The target is a VOC domain-containing protein from Chloroflexota.

Target sequence: MNDNKPTPLPKELFNNFVQIGVVVADLDKATHYLTEIFGIGPFRVIDWPPEGRADIQKFYYGEPGNFTARMAFTELGPVELELIQPVEGNSIWADFLREHGGGIHHLRFNVDEMEPIQEHLAQNGIVPAQHGSGIRPGTMWMNFASEEKVGFVIEIMKVLPGTNGRTPQIVDGKVIE

Starting minibinder sequence: SEEELKKLEKQFEKQVAKLIALLKELRKKEASGKMTREEKKKIYAEIQKTAQKAGKTLRKIKKAKRKLKKQ

Here is the predicted structure of the unmutated complex.
Amino acid sequence: MNDNKPTPLPKELFNNFVQIGVVVADLDKATHYLTEIFGIGPFRVIDWPPEGRADIQKFYYGEPGNFTARMAFTELGPVELELIQPVEGNSIWADFLREHGGGIHHLRFNVDEMEPIQEHLAQNGIVPAQHGSGIRPGTMWMNFASEEKVGFVIEIMKVLPGTNGRTPQIVDGKVIE
Amino acid sequence: SEEELKKLEKQFEKQVAKLIALLKELRKKEASGKMTREEKKKIYAEIQKTAQKAGKTLRKIKKAKRKLKKQ
């Protein structure tokens, strides 16, 4: 009996590129510069995790996470631009800021299921360095430790059916569609 | 040391191999349609636990490589 079917090709797994993530030391300065000098913006700014979101889980290299950040989002043509200022705790964002001073950190792909991608990347020696709950309840994200191989982190986000997969607006800790 | 790094790398390889086996088991059992909710819950828990271990080992490897690079 020969039922050893191959996993999907990598192109089929990473076919919905949606976001560029950037780590910055000073979110206010970076967003001001982007808006005023380059005309990129306006930005929506949140604290992450948002206040009142006890449901958000987060992990740093397999440990329950204690990290927080300020985040700013805007549309940049067909993709979302996310700026991340690490605030407290241990995170791959704080590591990146310390080691590189800031810069382009990750590319994000929206996916329906995370486990086939996890399997494929693990077969190639790549595991998550950080993961957690998304801003929209029921979503999850994983940042894979790919930077030594390709120069940036691969991020996947599990999205909900019927949503656009973009970062929603948050007002007083509530998702506003 | 170089010896410590090699030990960590072997540990990581074993943890990743176990993670792959668990993810393959989940995929195959889901495809069969015969997995109970309890079995699925157990496999997800073991995947999470194994991924946590691999993540911790990965961080130790990165620290060890940085120390060797500065020597």

All structures here are computed, not measured, as is every judgment that a mutation strengthens, weakens or preserves binding.

## Variant 1: F12Y

F12, on the binder's first helix, packs against target V127. Changing it to tyrosine is predicted to impair binding. Y12 keeps the V127 contact and adds a hydrogen bond to the target backbone at G125. That bond may not repay the cost of taking the hydroxyl out of water. The starting design remains the current lead.

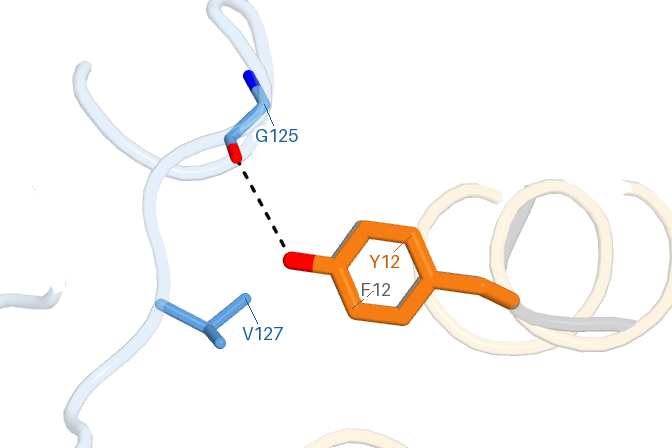
F12Y beside target G125 and V127, with the old side chain gray, the new one orange and target residues blue. Dashes in these pictures mark polar contacts in a single prediction; some don't hold up in repeat predictions, and the text doesn't count them.

## Variant 2: F12V and K24Y

Binder F12 loses its ring against target V127, while K24, which grazes target E119 and Q123, becomes aromatic. Predicted binding is sharply reduced, and no reliable complex emerges. Valine may be too short to reach V127, or tyrosine may suit an acidic neighborhood less than lysine does. Both mutations are dropped.

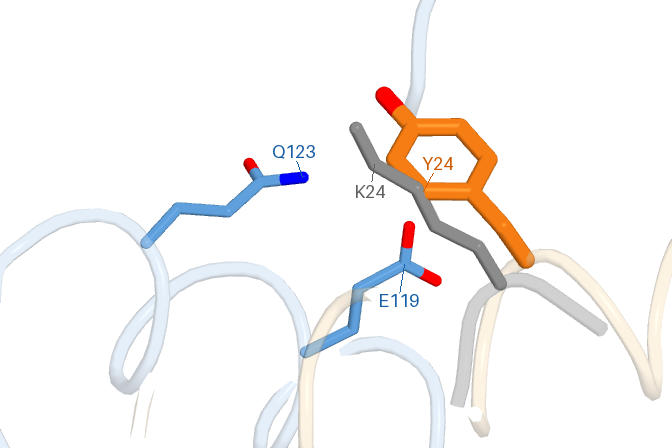
K24Y near target E119 and Q123, with the variant overlaid on the earlier design's pose.

## Variant 3: G55W and R66N

On the binder's second helix, G55 lightly brushes target Y61, and R66 forms a salt bridge with target E99. The variant is a far poorer predicted binder and is discarded. Its placement is uncertain, but tryptophan could crowd a spot where glycine allows close approach, and asparagine lacks arginine's reach and charge.

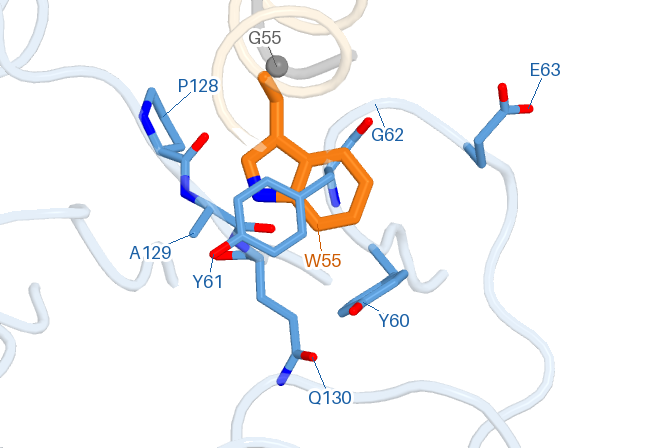
G55W amid target Y60 to E63 and P128 to Q130, superimposed on the earlier design's pose.

## Variant 4: V16T and Q52H

Binder V16, in the first helix, rests on target A122, and Q52, in the second, lies against target G62. Together the mutations are predicted to improve binding, and this variant becomes the current lead.

T16 only skims A122 and V127. H52 keeps G62, packs against target F59 and H131, and hydrogen-bonds to H131. Elsewhere, binder F12, K28 and A54 gain contacts with target G125, D3 and V127, respectively. Histidine's flat, polar ring plausibly helps by combining packing with hydrogen bonding, though the two mutations cannot be credited separately.

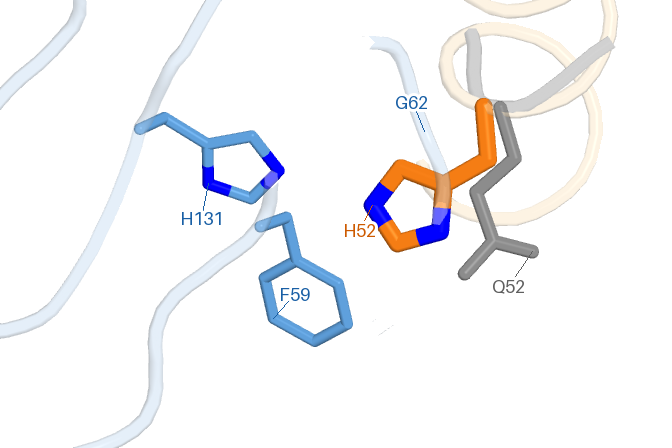
Q52H with target F59, G62 and H131.

## Variant 5: L23M

L23, in the binder's first helix, lies across E115, Q118 and E119 of a target helix. Methionine here is predicted to weaken binding greatly, leaving no dependable pose. Even polar residues offer carbon stems for packing, and branched leucine may fit these better than a longer, more flexible chain. The current lead keeps L23.

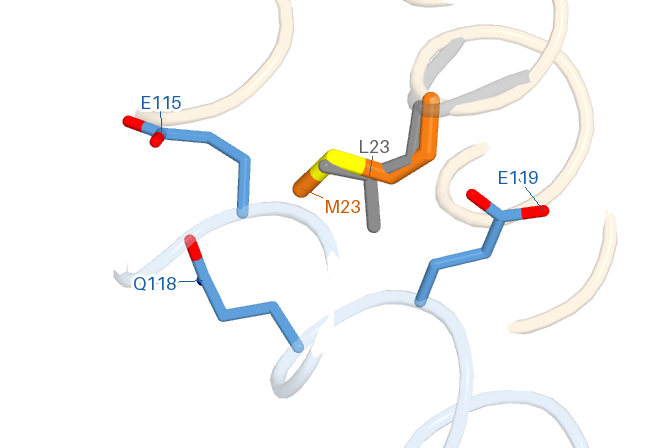
L23M near target E115, Q118 and E119, placed in the earlier design's pose.

## Variant 6: L58F

Binder L58 packs against Y61 in a target loop. Phenylalanine at this second-helix position is predicted to be very harmful. F58 touches more of the target, reaching V127 and A145 as well as Y61, but binder A54 loses its contact with V127. The ring may wedge the surfaces apart, and it is not retained.

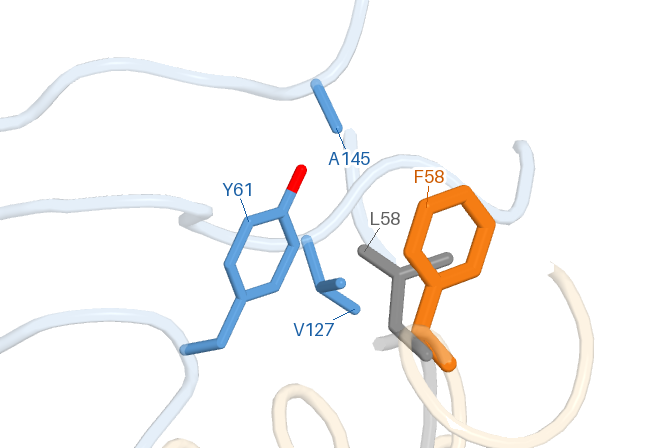
L58F among target Y61, V127 and A145.

## Variant 7: L23Y and K56N

Binder L23 covers target E115, Q118 and E119. Binder K56 packs against target G62 and E63 and makes a backbone-to-backbone hydrogen bond with Y61. Mutating both is predicted to impair binding, so the current lead stands.

N56 preserves the backbone bond and hydrogen-bonds to E63. Y23 packs against E119 alone, and binder I20, L26 and K28 lose contacts with target A122, E115 and D3, respectively. These losses suggest that tyrosine unseats the first helix, although removing the lysine may also contribute.

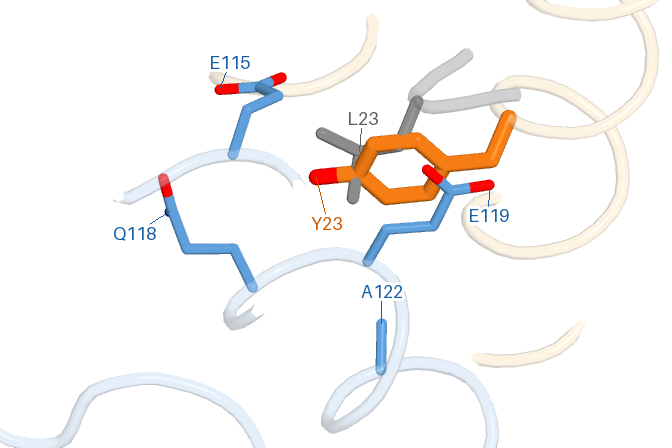
L23Y beside target E115, Q118, E119 and A122.

## Variant 8: L23K and K24Y

These first-helix mutations replace L23, seated on target E115, Q118 and E119, and K24, at the fringe of target E119 and Q123. Predicted binding is severely reduced, with no trustworthy arrangement of the chains. Lysine near glutamates looks attractive, but charge may not substitute for leucine's shape. K24Y could share the blame, and neither mutation is kept.

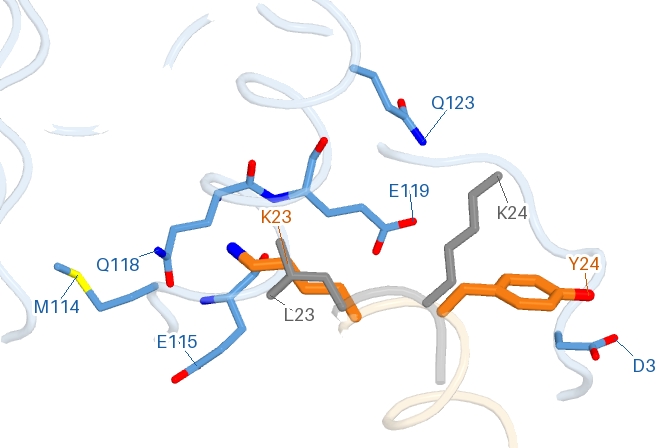
L23K and K24Y near target D3, M114, E115, Q118, E119 and Q123, overlaid on the earlier design's pose.

## Variant 9: H52I

Binder H52 contacts target F59, G62 and H131, donating or accepting a hydrogen bond with H131. The isoleucine variant is a much poorer predicted binder and cannot be placed reliably. Isoleucine has neither a flat ring nor a polar side-chain atom, so the site probably needs more than hydrophobic bulk. H52 stays.

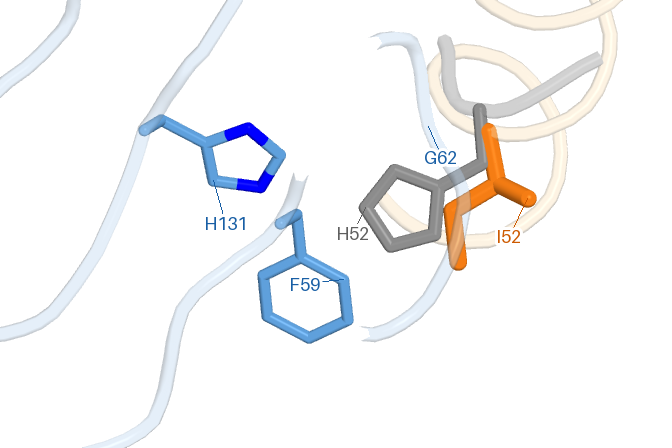
H52I with target F59, G62 and H131.

## Variant 10: L58V

Binder L58, the neighbor of target Y61, is shortened to valine. The mutation is predicted to be harmless, though it offers no clear gain. V58 contacts Y61 and V127, while binder K28 loses touch with target D3. Set beside L58F, this suggests that the position tolerates shrinking better than enlargement. The current lead keeps leucine.

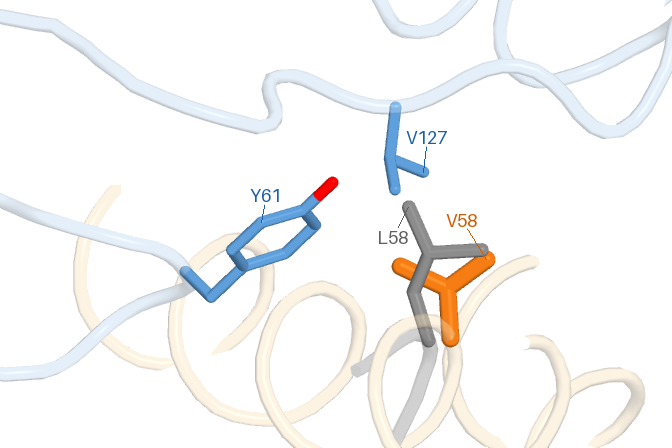
L58V next to target Y61 and V127.

## Variant 11: R59I and K62H

In the binder's second helix, R59 lies along target Y60 and Y61, while K62 touches Y61 and forms a salt bridge with target E147. The pair is predicted to weaken binding drastically and is set aside. No credible pose shows why, but long, basic side chains can both rest on aromatic rings and reach carboxylates. Isoleucine is shorter, and histidine is mostly uncharged at neutral pH.

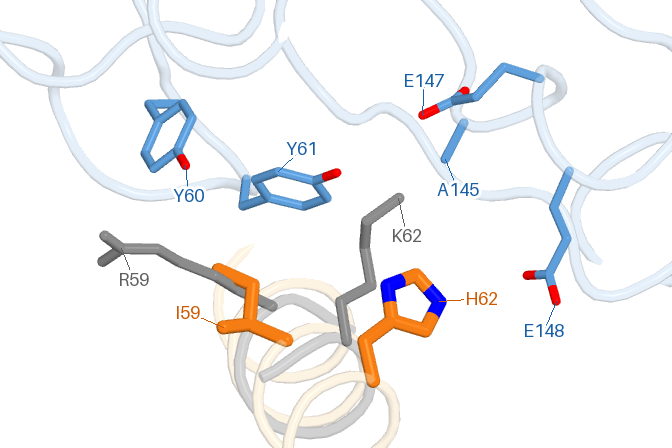
R59I and K62H near target Y60, Y61, A145, E147 and E148.

## Variant 12: R27Y and R66Q

Binder R27 and R66, one on each helix, form salt bridges with target E119 and E99, respectively. With both replaced, predicted binding is greatly reduced and the binder's position becomes uncertain. Losing two charge pairs is a likely cause, though their separate weights are unknown. Both arginines remain in the current lead.

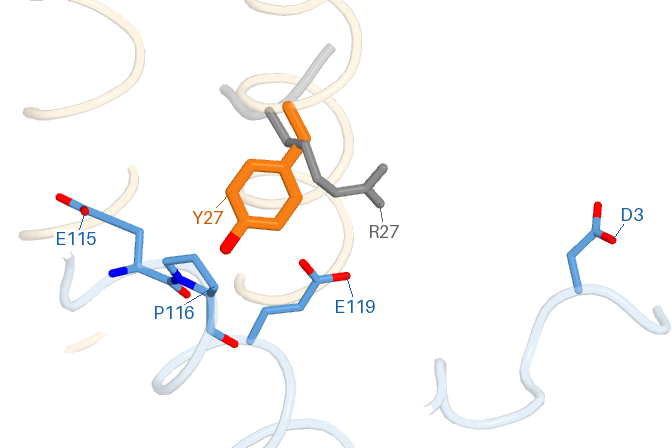
R27Y beside target D3, E115, P116 and E119.

## Variant 13: Q48Y

Q48, in the binder's second helix, hydrogen-bonds to target H131 in the starting design but merely brushes target F59 in the current lead. Tyrosine here is predicted to impair binding severely, yielding no convincing complex, and is not adopted. So faint a contact does not explain the loss, although there may be too little room for a ring.

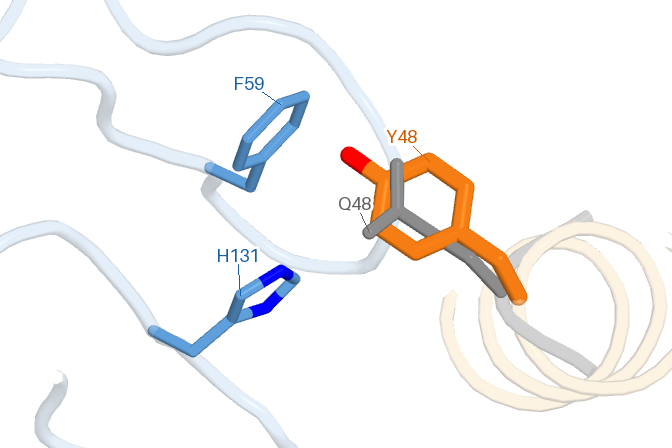
Q48Y near target F59 and H131.

## Variant 14: I20V

Binder I20, in the first helix, packs against target A122 and Q123. Trimming it by one carbon is predicted to strengthen binding, and this variant becomes the current lead. V20 keeps both contacts, and binder Y44 gains a hydrogen bond to target E115. The smaller side chain may let the binder settle more comfortably against the target helix.

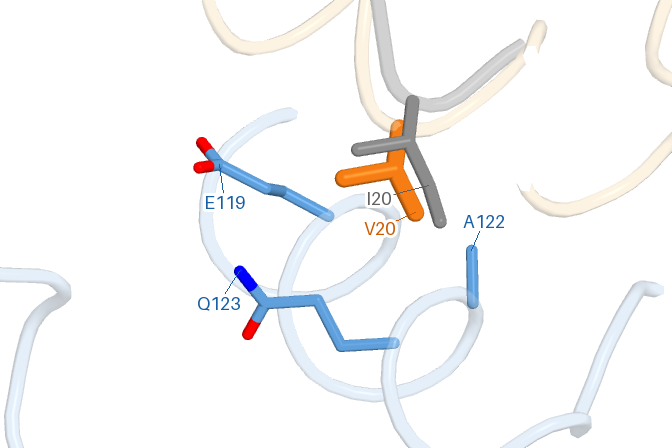
I20V with target E119, A122 and Q123.

## Variant 15: E30R and K56V

Binder E30, in the first helix, has no consistent target contact. Binder K56 bonds through its backbone to target Y61, packs against G62 and E63, and in the current lead forms a salt bridge with E63. The double mutant is a poorer predicted binder and is not carried forward.

R30 makes salt bridges with target E113 and E115, binder L58 reaches target V127, and binder K62 hydrogen-bonds to Y61. V56 retains the backbone bond and packing but loses the salt bridge. That loss, or valine's modest helix propensity, may outweigh the gains, though R30 could carry a cost of its own.

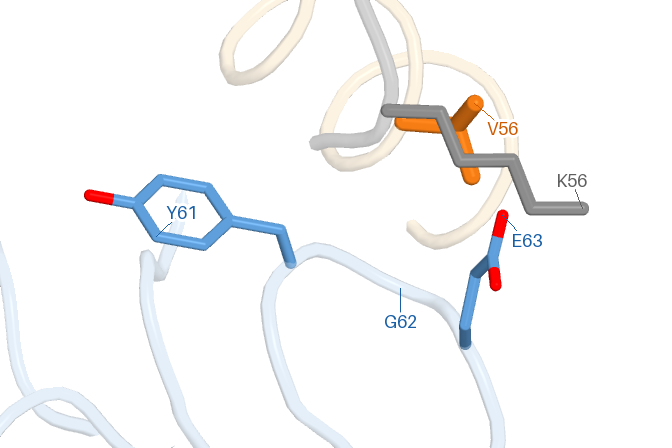
K56V beside target Y61, G62 and E63.

## The resulting design

The best design is variant 14, carrying V16T, I20V and Q52H. It is a far better predicted binder than the starting design, and its interface is modelled with confidence.

Final sequence: SEEELKKLEKQFEKQTAKLVALLKELRKKEASGKMTREEKKKIYAEIQKTAHKAGKTLRKIKKAKRKLKKQ

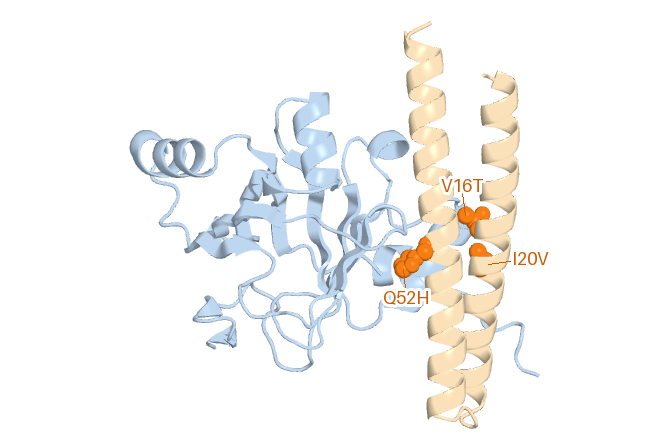
The final complex, with the target pale blue, the binder pale orange and side chains that differ from the start shown as orange spheres.

## What the target wants

Along the target helix from E115 to Q123, the predictions favor compact aliphatic side chains: leucine at binder position 23 and valine rather than isoleucine at 20. Binder L19 and L26 extend this packing, and Y44 hydrogen-bonds to target E115. At target V127, binder position 12 does better with phenylalanine than tyrosine.

Around target F59 to E63 and H131, the favored binder has histidine at 52, a backbone hydrogen bond from 56, leucine or valine at 58, and arginine at 59. Long, basic side chains meet the target's glutamates: binder R27 pairs with E119, K56 with E63, K62 with E147, K65 with E148 and R66 with E99. Every variant that replaces one of these is a poorer predicted binder, although each also carries a second mutation.

The predictions argue against aromatic rings at binder positions 48 and 58, methionine at 23 and isoleucine at 52. On the weaker evidence of paired mutations, they also disfavor rings at 23, 24 and 55 and lysine at 23. Overall, they favor preserving a close fit over adding bulk to gain contacts.